# Substitutions in a minibinder against an NHR domain-containing protein

The target was an NHR domain-containing protein from Eupercaria.

Target sequence: HSCGRSCLGPLTFHCQVLGDKVSLSHGCRLATRMESTFKNGLVFSSRPVSLKEKIHLKVVRSAPNWHGALRVGFTSVHPAGRSLPLAPMAIPDLSEKPNHWAAAVHESYCTAGSELKFWVSSGGKMLLRVNYKDLEILQGVDVSKPLWAMIDIYGQTSSIFL

Starting binder sequence: QKEKKVSREELIKKLKKYAKNYDELDLEDKEIFKNLVVIIKYRTAGLKEISLSEIENIFKEFMDDYSKDVGRKDKKMERLFLKVLREAFKEVLQ

Co-folded model of the target and the binder:
């Protein structure tokens, strides 16, 4: 991915605030959850994201023996303010808390090699682009505060690239 | 005393059925329980029969690991999942 002169470079994962079973590589752009577990795969963007900013993910590796797949969302809680270890799962462990919004991505969209994008509209709708279609996957995101992308490398999804 | 055992294959089949259909499990609990069944399947590989205590020990380890990450025991999940495991075992034993 090339970008223009004013580009700040690709979005990266927060390098310090990671799910207990996640490792990062490739300049904090590749996140891999241990395949011996289905949980503890939470990661966050390294900075707040803009409204309508499309967050592009590639599923690099799958662990098909597990159930469930990638969860994507947003939070207005600054990652640096979080205690470790992080919650084991975005859903239900964070999604029930204020200032967290998460939705499951269907397993069929998350096979190895799949690419997807998600973003939040100015109206607080979370959207997912997959297979050339845009889907509304959640409503009610509070867009009045800075938002970080929140991603849970869950179940069958074991490695993702920003 | 000799501890009662059931067919591993039949127990795993029943647990998979309950992971889909057990009324008291909501959608999130069903998904977590499905993954617990995967753990049970891995931990009991090579066995033809399994006792209730063996399943309960596997579940205790799972809950201890989960509770460490959330910083407290989840008594509701522990009671519910244990109930489901015990009901599946009892039904296969019959």
């Amino acid at each position: 991915h090339s970008c223009g002169r004013s580009c700040l470079g690709p979005l990266t994962f927060h390098c310090q605030v990671l799910g207990d079973k996640v490792s990062l590589s490739h300049g904090c752009r590749l996140a891999t959850r241990m395949e011996s577990t289905f949980k503890n795969g939470l990661v966050f963007s390294s900075r707040p994201v803009s409204l309508k900013e499309k967050i592009h993910l590639k599923v690099v590796r799958s662990a098909p023996n597990w159930h469930g797949a990638l969860r994507v969302g947003f939070t207005s809680v600054h990652p640096a303010g979080r205690s470790l270890p992080l919650a084991p799962m975005a859903i239900p462990d964070l999604s029930e808390k204020p200032n967290h919004w998460a939705a499951a991505v269907h397993e069929s969209y998350c096979t190895a090699g799949s690419e997807l994008k998600f973003w939040v509209s100015s109206g607080g709708k979370m959207l997912l682009r997959v297979n050339y279609k845009d889907l509304e996957i959640l409503q009610g995101v509070d867009v009045s505060k800075p938002l970080w992308a929140m991603i849970d490398i869950y179940g069958q999804t074991s490695s993702i690239f920003l | 005393q000799k501890e009662k055992k059931v067919s591993r294959e039949e127990l795993i089949k029943k647990l998979k059925k309950y992971a889909k259909n057990y009324d008291e499990l909501d959608l999130e609990d069903k998904e977590i329980f499905k993954n617990l069944v995967v753990i049970i399947k891995y931990r009991t590989a090579g066995l033809k029969e399994i006792s209730l205590s063996e399943i309960e020990n596997i579940f205790k380890e799972f809950m201890d690991d989960y509770s460490k990450d959330v910083g407290r025991k989840d008594k509701k999940m522990e009671r519910l999942f244990l109930k489901v495991l015990r009901e599946a075992f009892k039904e296969v034993l019959q």

All structures and binding outcomes described here were computed rather than measured.

## Y66R and K68W

Binder Y66, in helix 3, lay against target P88, M89 and D93 and hydrogen-bonded to D93, whereas binder K68 had no steady partner. With Y66R and K68W, predicted binding went down. The binder shifted, leaving R66 to graze target P85 and W68 to graze target K39 and N40. Lost aromatic packing at position 66 may have contributed.

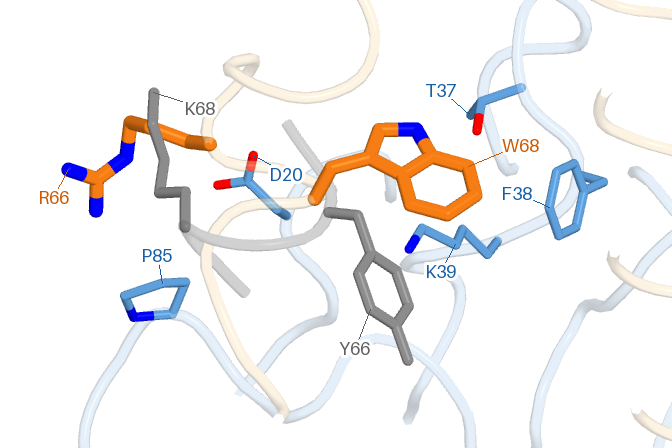
Y66R and K68W near target K39 and P85, with the old binder superimposed on the new pose (old side chains gray, new orange, target residues blue). These views use one predicted model apiece and draw its polar contacts as dashes; the text goes by what most predictions agree on, which may be fewer bonds.

## V38G and Y42L

In helix 2, binder V38 touched target W66, and binder Y42 hydrogen-bonded to target N65. V38G and Y42L made predicted binding far weaker. The mutant could not be placed reliably, so no new contacts were available to explain the loss.

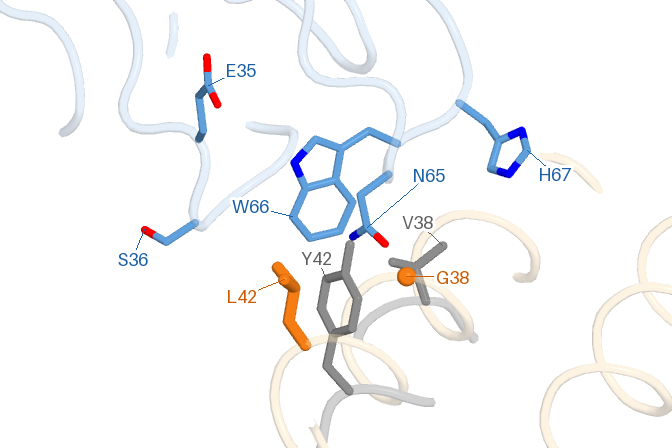
V38G and Y42L beside target S36, N65 and W66.

## K34R, N35K, F62M and Y66H

Binder N35 nestled among target F38, W66 and H67, hydrogen-bonding to the H67 backbone and Y154. Binder K34, F62 and Y66 met target H67, F38 and the P88/M89/D93 patch, respectively. The computed verdict on K34R, N35K, F62M and Y66H was strongly destabilizing for binding. No dependable pose emerged, and no single substitution could be blamed.

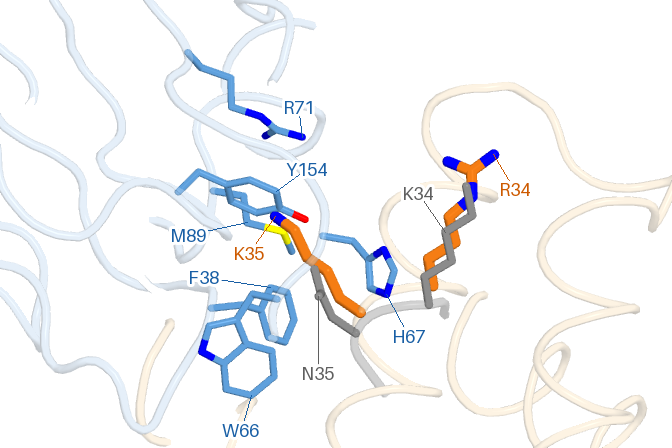
N35K and K34R, superimposed on the earlier pose, near target W66, H67 and Y154.

## E31A and K34Y

Binder E31, in helix 2, touched target G68 and Y154 and formed a salt bridge with R71, but lay near the like-charged E107. Binder K34 rested on target H67. Between the E31A/K34Y mutant and the parent sequence (the best design so far), the predicted advantage went heavily to the parent. Binder Y34 still met target H67, while A31 only brushed H67 and Y154. Alanine may have offered too little contact, or tyrosine too much bulk.

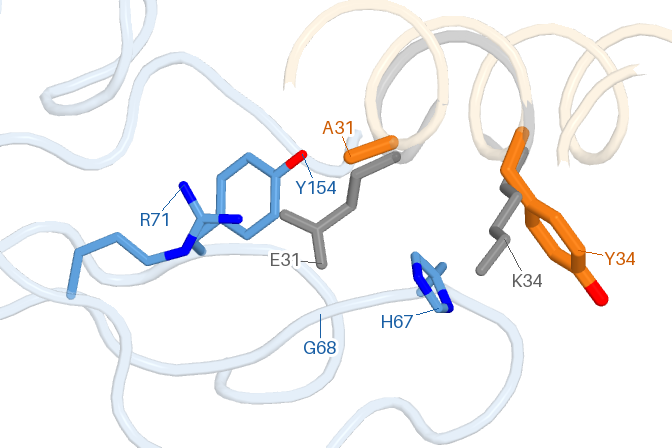
E31A and K34Y with target H67, R71 and Y154.

## E31N

E31N alone replaced the same binder glutamate near target R71 and E107 with a neutral amide. Predicted binding rose, and E31N was carried forward. Binder N31 made only glancing contact with target R71 and Y154, but binder E28 took over the salt bridge to R71. The mutant probably escaped repulsion from E107 while still giving R71 a partner.

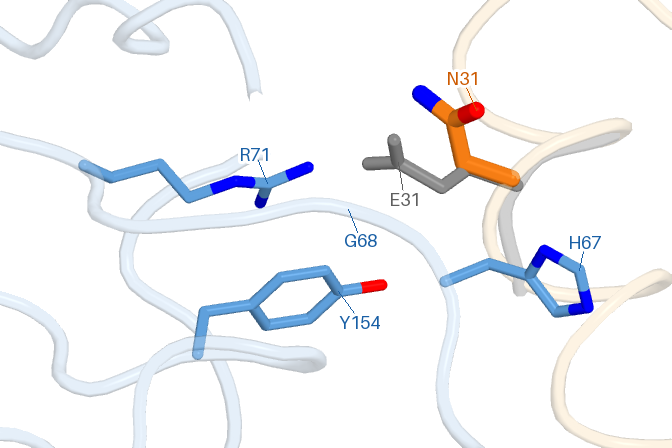
E31N with target G68, R71 and Y154.

## D65V and D69T

In helix 3, binder D65 formed a salt bridge with target K39, and binder D69 hydrogen-bonded to target N40 and touched P88. D65V and D69T made modelled binding much weaker, and the pose became uncertain. Removing both carboxylates plausibly left the target lysine without a countercharge.

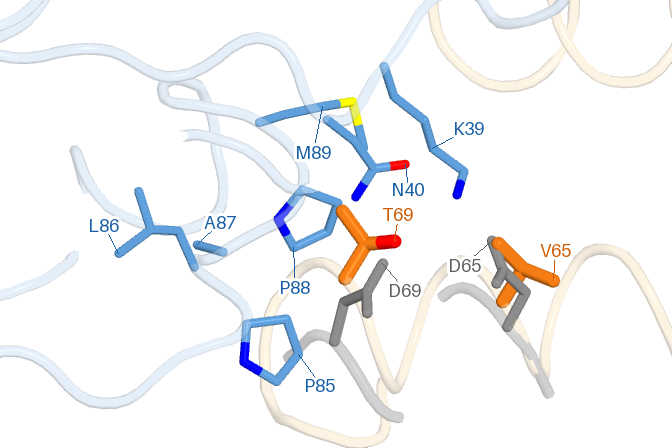
D65V and D69T, superimposed on the earlier pose, near target K39, N40 and P88.

## N35H

N35H exchanged the binder amide that bridged the target's H67 backbone and Y154 for an imidazole ring. The change was predicted to be severely destabilizing for binding, and it yielded no reliable complex. Although histidine can form hydrogen bonds, it probably could not reproduce asparagine's geometry in this space.

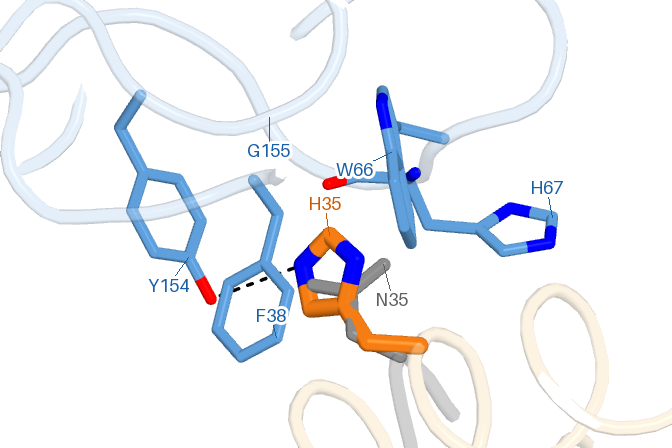
N35H among target F38, W66, H67 and Y154.

## N35W and V70T

N35W placed a large ring at that hydrogen-bonding site, while V70T altered a binder valine resting on target P88. The predicted comparison strongly favored the parent sequence. The mutant's placement was unresolved; tryptophan likely crowded the asparagine's site, although V70T could have contributed.

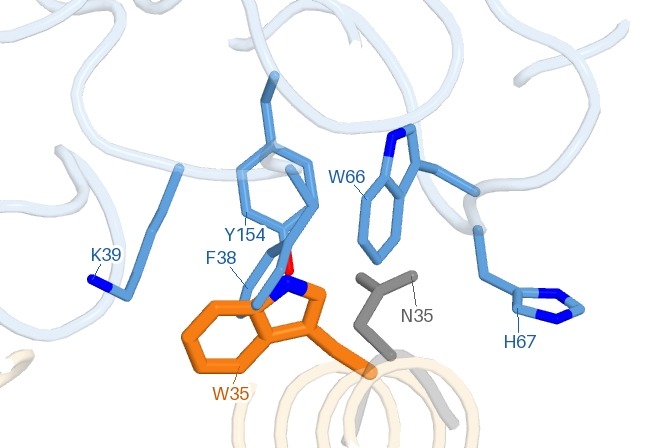
N35W, superimposed on the earlier pose, among target F38, W66 and Y154.

## D69E and V70R

Binder D69 and V70 both touched target P88, with D69 also hydrogen-bonded to target N40. With D69E and V70R, predicted binding went up, and both entered the parent sequence. The P88 contacts persisted, and new salt bridges joined binder E69 to target K39, binder R70 to target D93 and E96, and binder R72 to target E96. The longer side chains apparently reached complementary charges while still covering the proline.

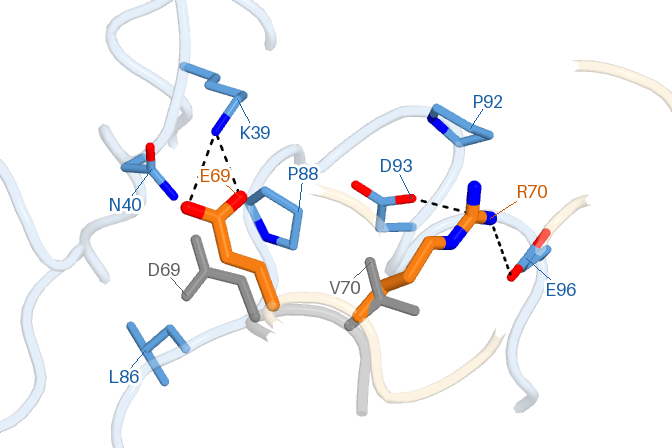
D69E and V70R with target K39, P88, D93 and E96.

## F62H

F62H put a polar ring in place of the helix 3 phenylalanine that lay against target F38. The computed effect on binding was strongly destabilizing. Binder H62 merely skimmed target K39, and binder Y66 lost its hold on target D93. Target F38 seemed to need a hydrophobic partner.

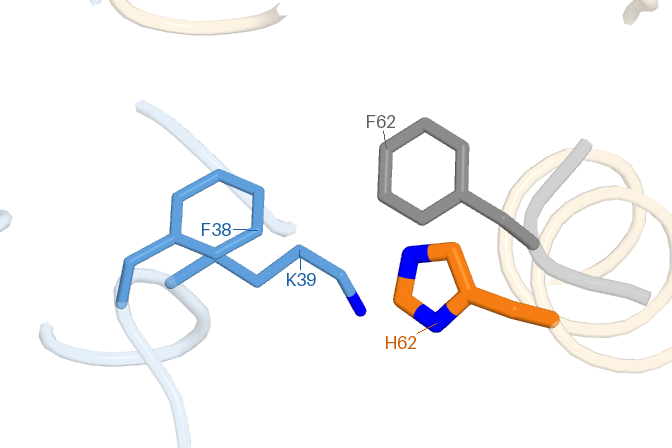
F62H beside target F38 and K39.

## N31E and E69Y

N31E restored the glutamate where binder N31 lightly touched target R71 and Y154, and E69Y replaced a side chain that paired with target K39 and covered P88. The parent sequence held a large predicted advantage. Binder E31 displaced E28 as the partner of target R71 and again approached target E107. Binder Y69 lay along target L86 to P88 and hydrogen-bonded to K97. Renewed repulsion and the lost K39 bridge may have outweighed these contacts.

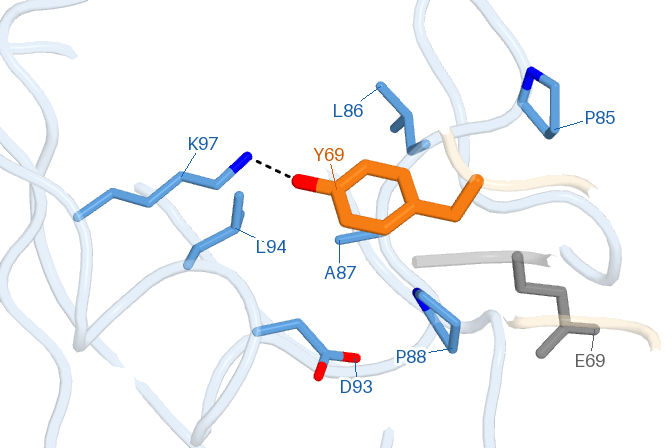
E69Y near target L86, A87, P88 and K97.

## E28M, N35K, I39F and R72Y

Binder E28 paired with target R71 and touched I91 and P92. Binder N35 and I39 both met target F38 and W66, and the binder's loop residue R72 paired with target E96. With E28M, N35K, I39F and R72Y, predicted binding fell sharply. No trustworthy pose remained, perhaps because the salt bridges and the asparagine's hydrogen bonds were removed together.

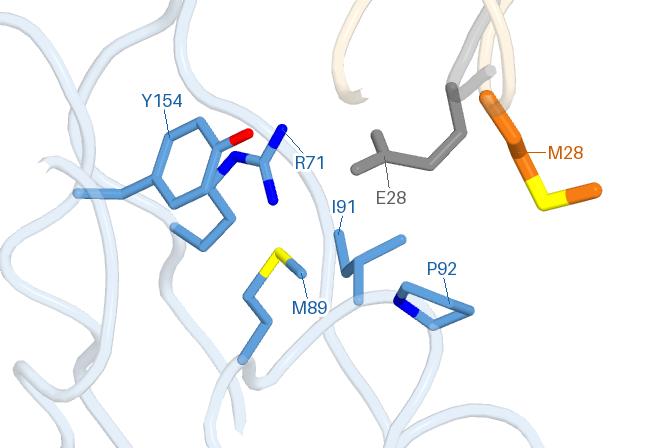
E28M, superimposed on the earlier pose, near target R71, I91 and P92.

## K34L, V38G, Y42L and Y66F

Binder K34 touched target H67, while binder V38 and Y42 touched target W66. Binder Y42 and Y66 hydrogen-bonded to target N65 and D93, respectively. K34L, V38G, Y42L and Y66F made predicted binding stronger, and all four were retained.

Binder L34 stayed on target H67, the G38 backbone hydrogen-bonded to target N65, L42 settled against target S36, N65 and W66, and F66 covered target K39, P88 and M89. Binder N31 also gained a hydrogen bond to target H67, and R72 a salt bridge to target D93. The smaller side chains may have let helix 2 sit closer. However, V38G and Y42L had fared very poorly in the starting design, so their effect apparently depended on the surrounding sequence.

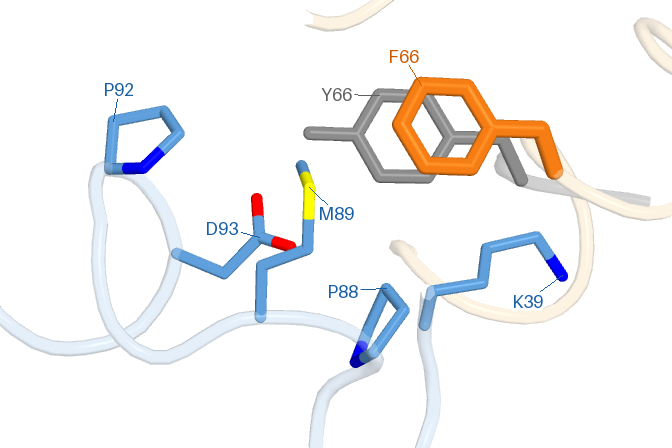
Y66F with target K39, P88, M89 and D93.

## N31Q, I39M, F66Y and R72Y

Binder N31 hydrogen-bonded to target H67, I39 touched target F38 and W66, F66 covered target K39, P88 and M89, and R72 paired with target D93 and E96. The computed verdict on N31Q, I39M, F66Y and R72Y was destabilizing for binding. Binder Q31 switched to target R71 and Y154, M39 kept only target W66, Y66 kept only target M89, and Y72 had no lasting contact. Thinner packing and the lost loop salt bridges were plausible causes.

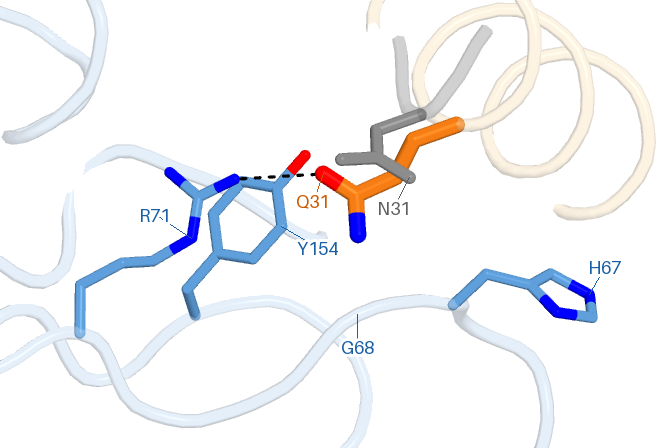
N31Q near target H67, R71 and Y154.

## I32Y

I32Y enlarged a helix 2 side chain that rested on target M89. In predicted binding, mutant and parent sequence roughly tied, and the parent was kept. Binder Y32 only grazed target F38 and Y154. Hydrogen bonds to target H67 and N65 were lost, while binder E69 gained one to target N40, so scattered gains may have offset the losses.

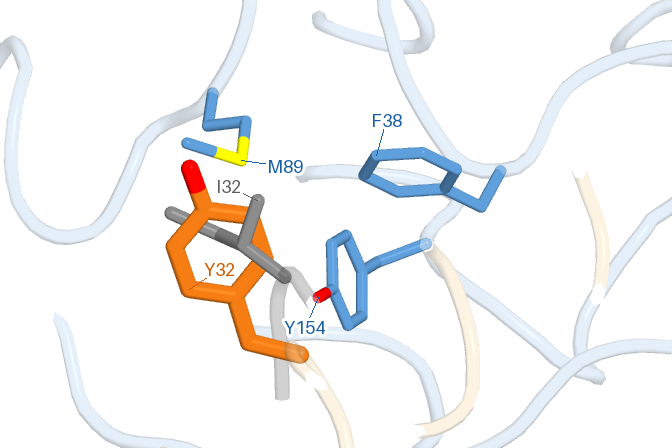
I32Y near target F38, M89 and Y154.

## N35T and R72F

Binder N35 still bridged target H67 and Y154, and binder R72 paired with target D93 and E96. With N35T and R72F, predicted binding dropped steeply, and no credible pose was found. Threonine was probably too short to span the site, and phenylalanine could form no salt bridges, but their effects were not separated.

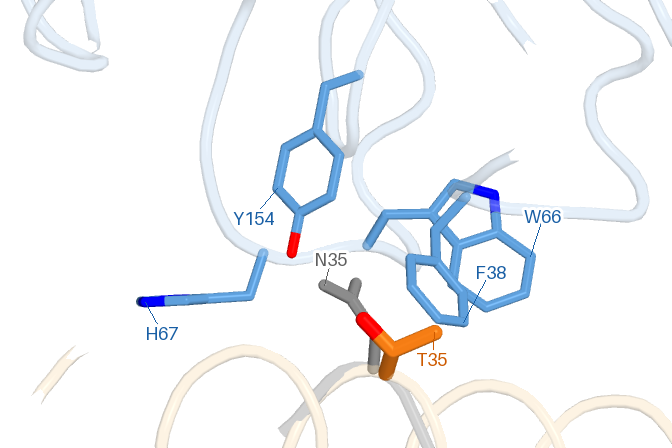
N35T among target F38, W66, H67 and Y154.

## The final design and what the target favored

The best design carried E31N, K34L, V38G, Y42L, Y66F, D69E and V70R. It was predicted to bind far better than the starting design, with a confidently modelled interface.

Final binder sequence: QKEKKVSREELIKKLKKYAKNYDELDLEDKNIFLNLVGIIKLRTAGLKEISLSEIENIFKEFMDDFSKERGRKDKKMERLFLKVLREAFKEVLQ

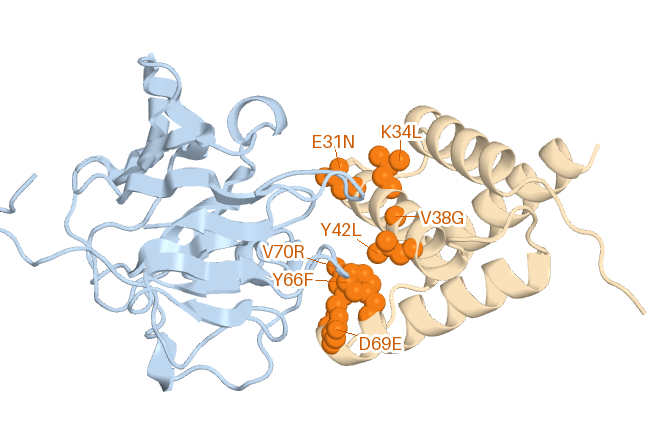
The final complex, with the target pale blue, the binder pale orange and side chains differing from the start shown as orange spheres.

On binder helix 2, the predictions favored asparagine at 35, hydrogen-bonded to the target's H67 backbone and Y154. Every mutant lacking it fared far worse, although only N35H isolated the position. They also favored neutral asparagine at 31, with binder E28 serving target R71. The best design placed aliphatic side chains at 32, 34, 39 and 42 against target M89, H67, F38 and W66, but glycine at 38 with leucine at 42 succeeded only alongside other substitutions.

On helix 3 and the following loop, the predictions favored phenylalanine at 62 against target F38, a hydrophobic aromatic ring at 66 over target P88 and M89, glutamate at 69 for target K39, and arginines at 70 and 72 for target D93 and E96. They argued against histidine at 62, an acid at 31 and, on the evidence of combined substitutions, trading these charged residues for uncharged ones.